Mutating a nanobody against a Gemmatimonadota lipoprotein

Our target is a lipoprotein from a Gemmatimonadota bacterium, possibly one domain of it: MQSYFRCLAMISVLALGACASGSGGSSAPRSNPNQIVAAELTGQYSTMSVYEAIGRLRPTWFRTRATEAEAVARVDNQNYGLSYLRSLPAEDVATLNFVNRRDATFRFGGRWDGPVIQVTTLRR

Our starting binder is a nanobody: QVQLVESGGGLVQPGGSLRLSCAASGFTFSSRDAGWFRQDPGKEREFVAALTGSTGSTAYADSVKGRFTISRDNAKNTLYLQMNNPKPEDTAVYYCARLLPLPPDLEGVRAAYWGQGTQVTVSS

Structure prediction before any mutation:
């Protein structure tokens, strides 16, 4: 029974954790304002739709400029109305990228009347 | 973790019947769109049938309409494909899939997760 608690005597390792917490500004990697990655979609976001998750993490992606149309949801290589993201589970997403109107023409070709939310889905 | 496990494949006589089952873990069929695909050797996977999670609406490939029925048992978290009046051309490996949300026109039905497949052979 006492030898069990040699591992519990390593609970003084909890004191090491307290010392390490001296850097209370331990930062997550800097987020890209035009991208959401799967790591950001964990925890409370995993049960949300993509639409809800974007609204919490990057609400400015939904702002429509006066001279532009509403964003298009581009899921892999298919285009949908923005409302499609309300049914798309965040857990199925690898990345989300905000692509402004100008860059969308450059990147995808064709004509775009507003920005694109590029969704890359997980393959399992 | 999402898993899909098919069962119920085997040899069936033309004009007989066979029921495929797909047990799911890591999600519920009542909360996600799901379906069946099939694949002949050397060909692309072909859509067979789909079932919406929220509404229970169904869709079928023209080649199986009227002969195959998709259904689910929410208590068992199991998806079914009832194959009535099978034909030799129905011989294939059948795959259960959890789908991305079904588009309104059913163009480009896409899987997010696949099962291992179960062989169905219709004797000639």
């Amino acid at each position: 029974m006492q030898s069990y608690f040699r591992c519990l005597a390593m609970i003084s390792v909890l004191a090491l954790g307290a010392c390490a917490s001296g850097s209370g500004g331990s930062s997550a990697p800097r987020s890209n304002p035009n991208q959401i990655v799967a790591a950001e979609l964990t925890g409370q976001y995993s049960t949300m739709s993509v639409y809800e998750a974007i609204g919490r993490l990057r609400p400015t992606w939904f702002r429509t400029r006066a001279t532009e149309a509403e964003a298009v949801a581009r899921v892999d290589n298919q285009n949908y109305g923005l409302s499609y993201l309300r049914s798309l589970p965040a857990e199925d997403v690898a990345t989300l990228n905000f692509v402004n109107r100008r860059d969308a023409t450059f990147r995808f070709g064709g004509r775009w009347d507003g920005p694109v939310i590029q969704v890359t889905t997980l393959r399992r | 973790q999402v898993q899909l496990v098919e069962s119920g494949g085997g040899l069936v006589q033309p004009g007989g019947s066979l029921r495929l089952s797909c047990a799911a873990s890591g999600f519920t069929f009542s909360s996600r769109d799901a379906g069946w695909f099939r694949q002949d050797p050397g060909k692309e996977r072909e859509f067979v049938a789909a079932l919406t999670g929220s509404t229970g609406s169904t869709a079928y490939a023209d080649s199986v309409k009227g002969r195959f029925t998709i259904s689910r048992d929410n208590a068992k978290n199991t998806l079914y494909l009832q194959m009535n009046n099978p034909k030799p051309e129905d011989t294939a490996v059948y795959y259960c899939a959890r789908l991305l949300p079904l588009p309104p026109d059913l163009e480009g039905v896409r899987a997010a997760y696949w099962g291992q497949g179960t062989q169905v052979t219709v004797s000639s």

The site includes the target's helical residues Tyr84, Ser87, Glu91 and Asp92, strand residues Val75, Gln78, Tyr80 and Thr121, and loop residues Asp76, Leu88, Pro89 and Leu122 through Arg124. The nanobody meets it mainly with its CDR3 loop. Numbering runs sequentially along each chain and follows no antibody scheme. Every structure and change in binding here is a prediction, and nothing has been measured. Each round is compared with the best design so far, the current lead.

We begin with R32L, in CDR1, which is predicted to weaken binding. The binder's Arg32 rests against the target's Pro89 and forms a salt bridge with Glu91. Leucine cannot pair with that charge, a likely reason for the loss, although the variant cannot be placed reliably. We keep the starting design.

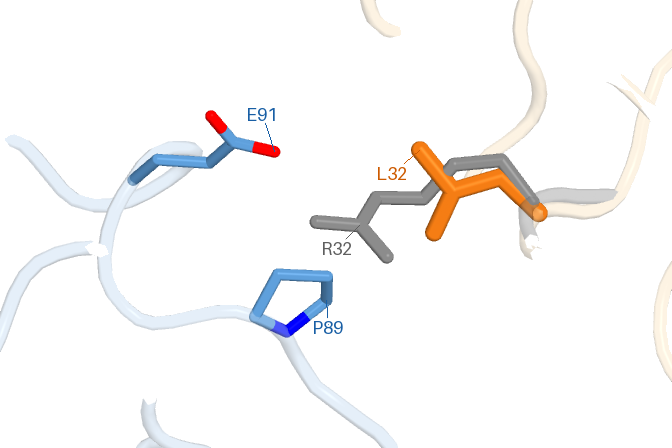
R32L, overlaid on the earlier pose near Pro89 and Glu91, with the old side chain gray, the new one orange and target residues blue. These views use one predicted model apiece and draw its polar contacts as dashes; only those that persist from model to model count as bonds in the text.

Round two, P101F, is disfavored by the calculation. Pro101, in CDR3, nestles against the target's Tyr84, Ser87 and Leu88, and its backbone hydrogen-bonds to Tyr84. With phenylalanine the binding geometry becomes uncertain. The compact proline probably both fits this surface and holds the loop in shape.

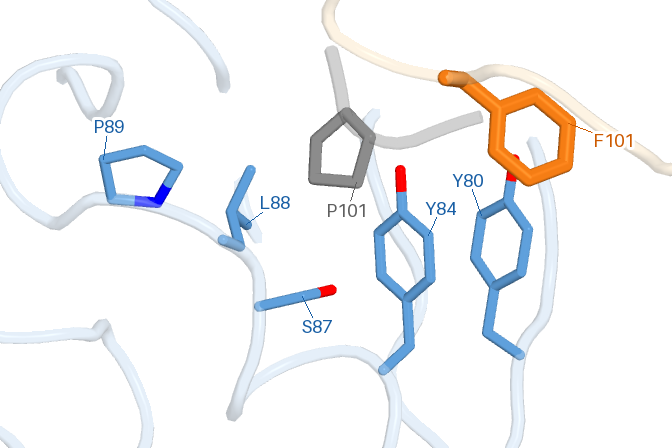
P101F, overlaid on the earlier pose, near target Tyr84, Ser87 and Leu88.

In round three, R98Q is predicted to weaken binding. Arg98, at the base of CDR3, forms salt bridges with the target's Glu91 and Asp92. The variant yields no trustworthy arrangement, but glutamine is polar and neutral, which suggests that this acidic patch needs a positive partner.

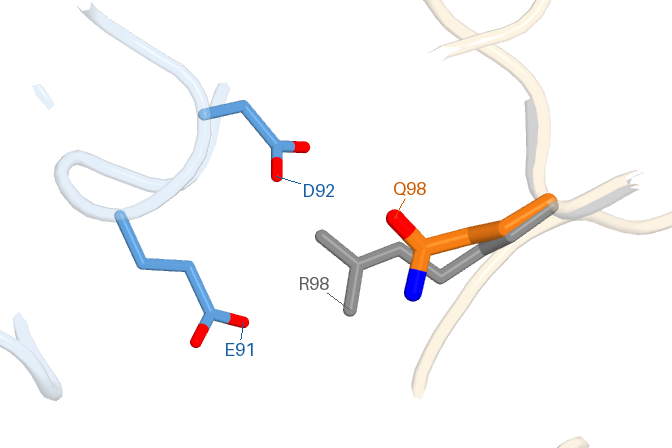
R98Q, overlaid on the earlier pose, near target Glu91 and Asp92.

Round four brings A112L, and the calculation favors it. Ala112, in CDR3, only grazes the target's Asp92 and Leu122 through Arg124, whereas leucine settles against Asp92. The longer side chain plausibly fills space that alanine leaves open. This variant becomes the current lead.

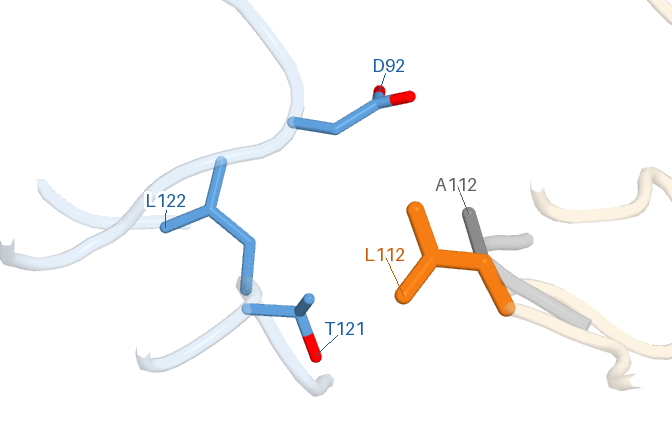
A112L, with target Asp92, Thr121 and Leu122.

Round five, Y113R, leaves predicted binding about the same. At this CDR3 position, tyrosine and arginine both lie against the target's Arg124. The backbone of the binder's Ala111 gains a hydrogen bond to target Arg123, with no evident net benefit, so the current lead keeps its tyrosine.

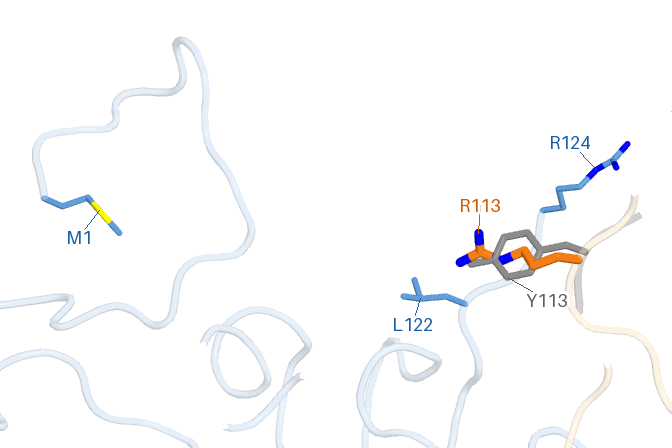
Y113R, with target Met1, Leu122 and Arg124.

In round six, T52V/R110Q is predicted to strengthen binding. Position 52, in CDR2, has no lasting contact with the target before or after. Arg110, in CDR3, hydrogen-bonds to the backbone of target Val75 and pairs with Asp76, but it also sits near the target's positive Arg123.

Glutamine gives up the salt bridge, keeps the Val75 bond, lies against Gln78 and hydrogen-bonds to Tyr80. The backbone of the binder's Gly108 also gains a bond to Tyr80. Less repulsion and better hydrogen bonding could explain the gain, though we cannot apportion it between the mutations. Both are carried forward.

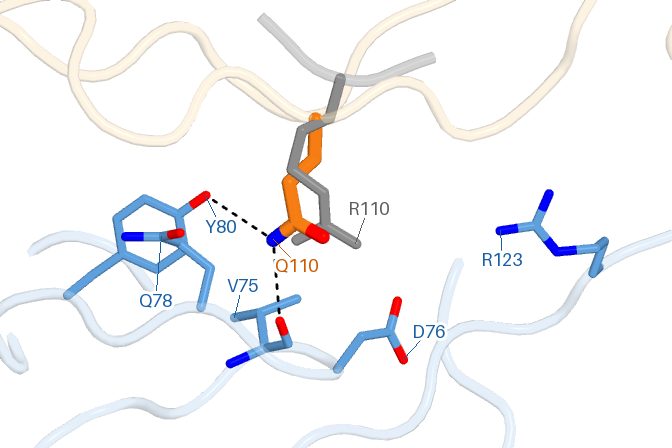
R110Q, with target Val75, Asp76, Gln78, Tyr80 and Arg123.

Round seven, P103R, is strongly disfavored by the calculation. Either residue at this CDR3 position touches the target's Tyr80, but the binder's Gln110 now loses its bond to the Val75 backbone. Proline restricts backbone motion, so removing it may unsettle the loop further along.

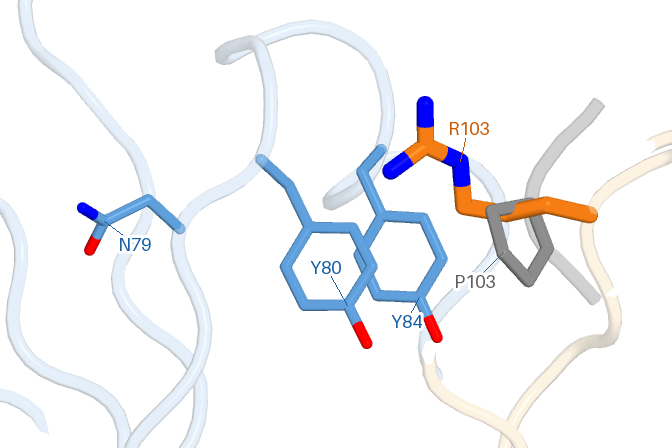
P103R, with target Asn79, Tyr80 and Tyr84.

Round eight tries R32L on the current lead, where it is predicted to weaken binding greatly. Arginine's contacts with target Pro89 and Glu91 disappear, leucine finds no stable partner, and the nanobody shifts on the target. That suggests Arg32 helps fix the binder's orientation.

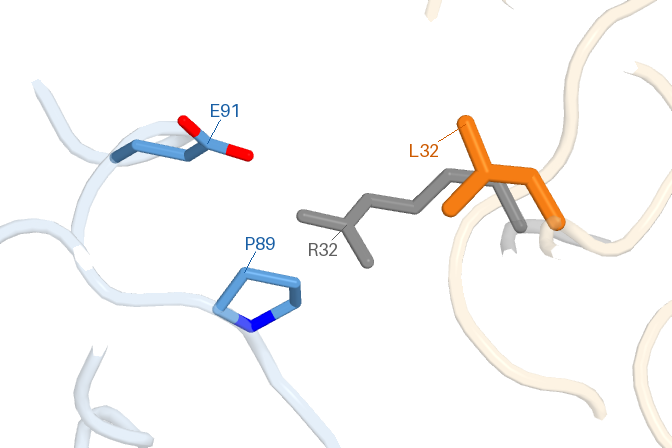
R32L, with target Pro89 and Glu91.

In round nine, the calculation heavily disfavors L100N. Leu100, in CDR3, leans on the target's Thr121, and with asparagine there the complex has no dependable geometry. A polar amide is costly to take out of water, so it is probably a poor substitute for leucine's hydrocarbon.

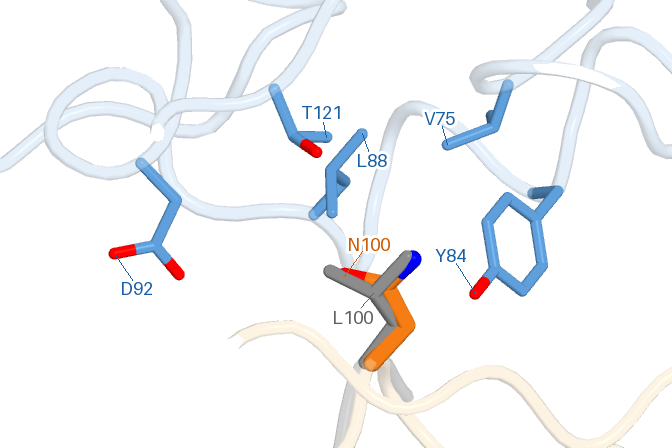
L100N, with target Val75, Tyr84, Leu88, Asp92 and Thr121.

Round ten, P101S/L112F, is predicted to weaken binding sharply. It replaces both the proline against target Tyr84, Ser87 and Leu88 and the leucine against Asp92. Serine may loosen the loop and phenylalanine may be too bulky, but the variant's placement is uncertain and we cannot separate their effects.

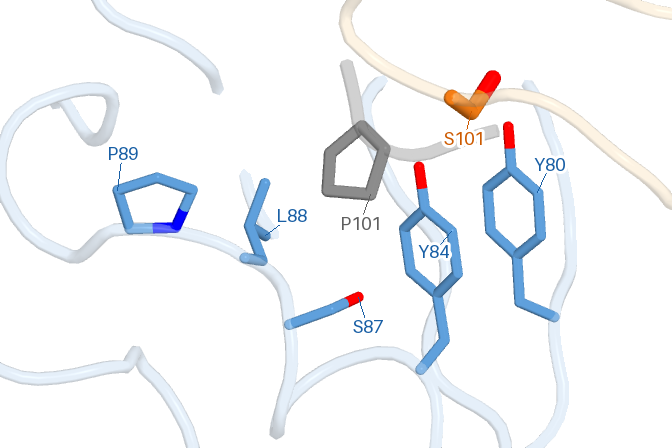
P101S, overlaid on the earlier pose, near target Tyr84, Ser87 and Leu88.

Round eleven returns to Y113R, which is now favored by the calculation. Arginine keeps tyrosine's contact with target Arg124 and adds a hydrogen bond to that residue's backbone. The only background difference from round five is T52V/R110Q. Perhaps removing the binder's Arg110 makes a new positive charge easier to accommodate near the target's arginines. Arg113 joins the current lead.

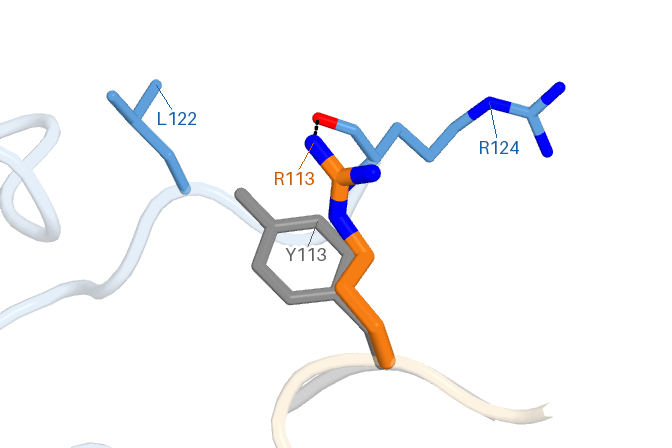
Y113R, with target Leu122 and Arg124.

In round twelve, L100F is predicted to weaken binding by a wide margin. Where leucine sits against target Thr121, phenylalanine leaves the binding mode unresolved. Taken with the asparagine result, this suggests that the position needs leucine's size and shape as well as its hydrophobicity.

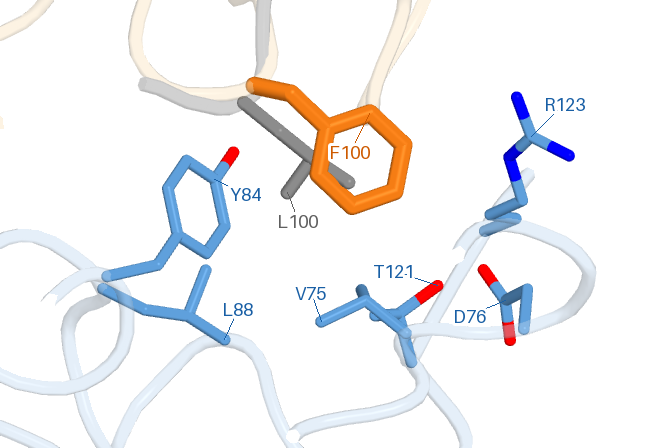
L100F, with target Val75, Tyr84, Leu88 and Thr121.

Round thirteen is G108T, and the calculation disfavors it. Threonine touches the target's Gln78 and Tyr80, but glycine's backbone hydrogen bond to Tyr80 is gone. The binder's Arg113 also moves its bond from the backbone of target Arg124 to that of Leu122. Glycine may allow a turn that a branched residue resists.

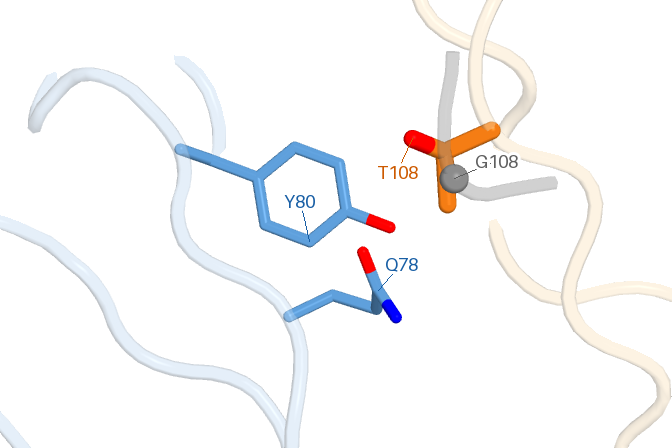
G108T, with target Gln78 and Tyr80.

In round fourteen, L112N/R113L is strongly disfavored by the calculation. Leu112 lies against target Asp92 and Arg123 in the current lead, while asparagine merely brushes Asp92, Leu122 and Arg124. Leu113 still touches Arg124 but loses the bond to its backbone. Meanwhile, the salt bridge to Asp92 passes from the binder's Arg98 to its Arg32. Lost packing and lost hydrogen bonding may both contribute.

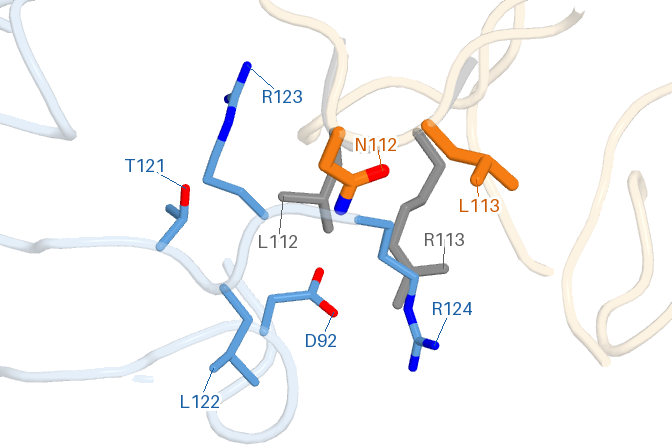
L112N/R113L, with target Asp92 and Thr121 through Arg124.

Round fifteen, P103H, is predicted to weaken binding substantially. Histidine retains the contact with target Tyr80. The binder's Leu112 gains a contact with Thr121, and its Arg113 trades the Arg124 backbone for that of Leu122. These shifts hardly explain so large a loss. As with arginine here, the missing proline rigidity is a reasonable suspect.

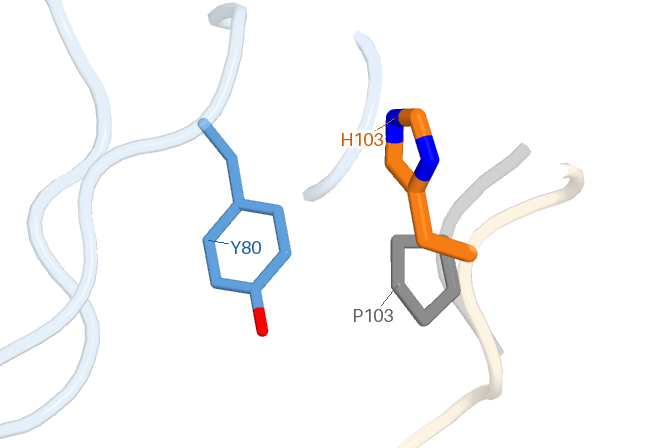
P103H, with target Tyr80.

In round sixteen, the calculation strongly disfavors Q110I. Isoleucine touches target Val75 and Gln78, but its side chain cannot make glutamine's hydrogen bonds to the Val75 backbone and Tyr80. Other binder residues rearrange, with Leu100 leaving Thr121 for Leu88 and Asp92, and Leu112 leaving Arg123 for Thr121. Hydrophobic contact apparently cannot replace those polar bonds.

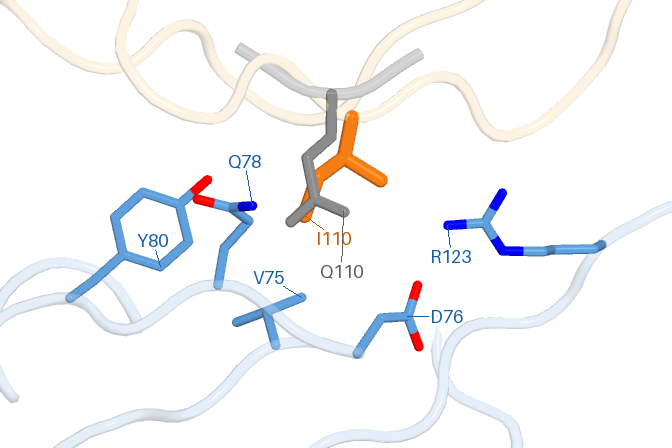
Q110I, with target Val75, Asp76, Gln78, Tyr80 and Arg123.

Round seventeen, L112I, is predicted to weaken binding. Isoleucine keeps the contacts with target Asp92 and Arg123 and adds Thr121 and Leu122, while the binder's Arg113 again switches its bond from Arg124 to Leu122. Branching closer to the backbone may disturb this stretch enough to outweigh the broader contact.

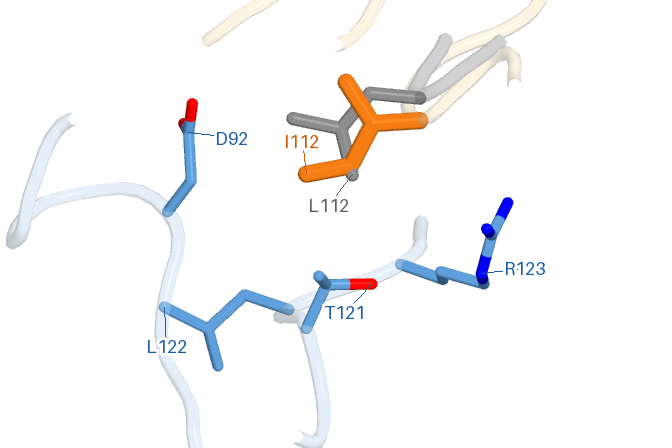
L112I, with target Asp92, Thr121, Leu122 and Arg123.

The best design overall is therefore the one from round eleven. It carries T52V/R110Q/A112L/Y113R and is predicted to bind far better than the start, with a confidently modelled interface.

Here is its sequence: QVQLVESGGGLVQPGGSLRLSCAASGFTFSSRDAGWFRQDPGKEREFVAALVGSTGSTAYADSVKGRFTISRDNAKNTLYLQMNNPKPEDTAVYYCARLLPLPPDLEGVQALRWGQGTQVTVSS

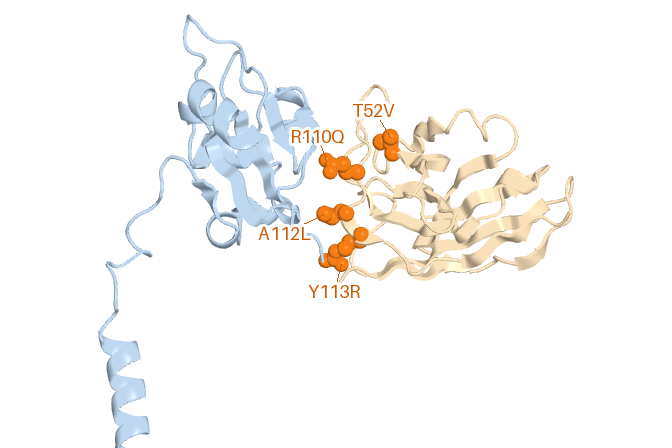
The whole final complex, with the target pale blue, the binder pale orange and side chains that differ from the start as orange spheres.

So what does this target want? At its acidic patch, the predictions favor positive side chains, with the binder's Arg32 on Glu91 and Arg98 on Asp92. They favor leucine at binder position 100, against Thr121, and at 112, against Asp92 and Arg123. They also favor keeping the residues that probably shape CDR3: Pro101 against target Tyr84, Ser87 and Leu88, and Pro103 and Gly108 beside target Tyr80.

Hydrogen bonds complete the modelled interface. The binder's neutral Gln110, which arrives together with Val52, reaches Tyr80 and the Val75 backbone. The backbone of its Ala111 bonds to Arg123, and its Arg113 bonds to the Arg124 backbone, though that arginine is favored only once T52V/R110Q is present.

The predictions argue against neutralizing Arg32 or Arg98, replacing those prolines or the glycine, making position 110 hydrophobic, or exchanging either leucine for something polar, aromatic or, at 112, differently branched.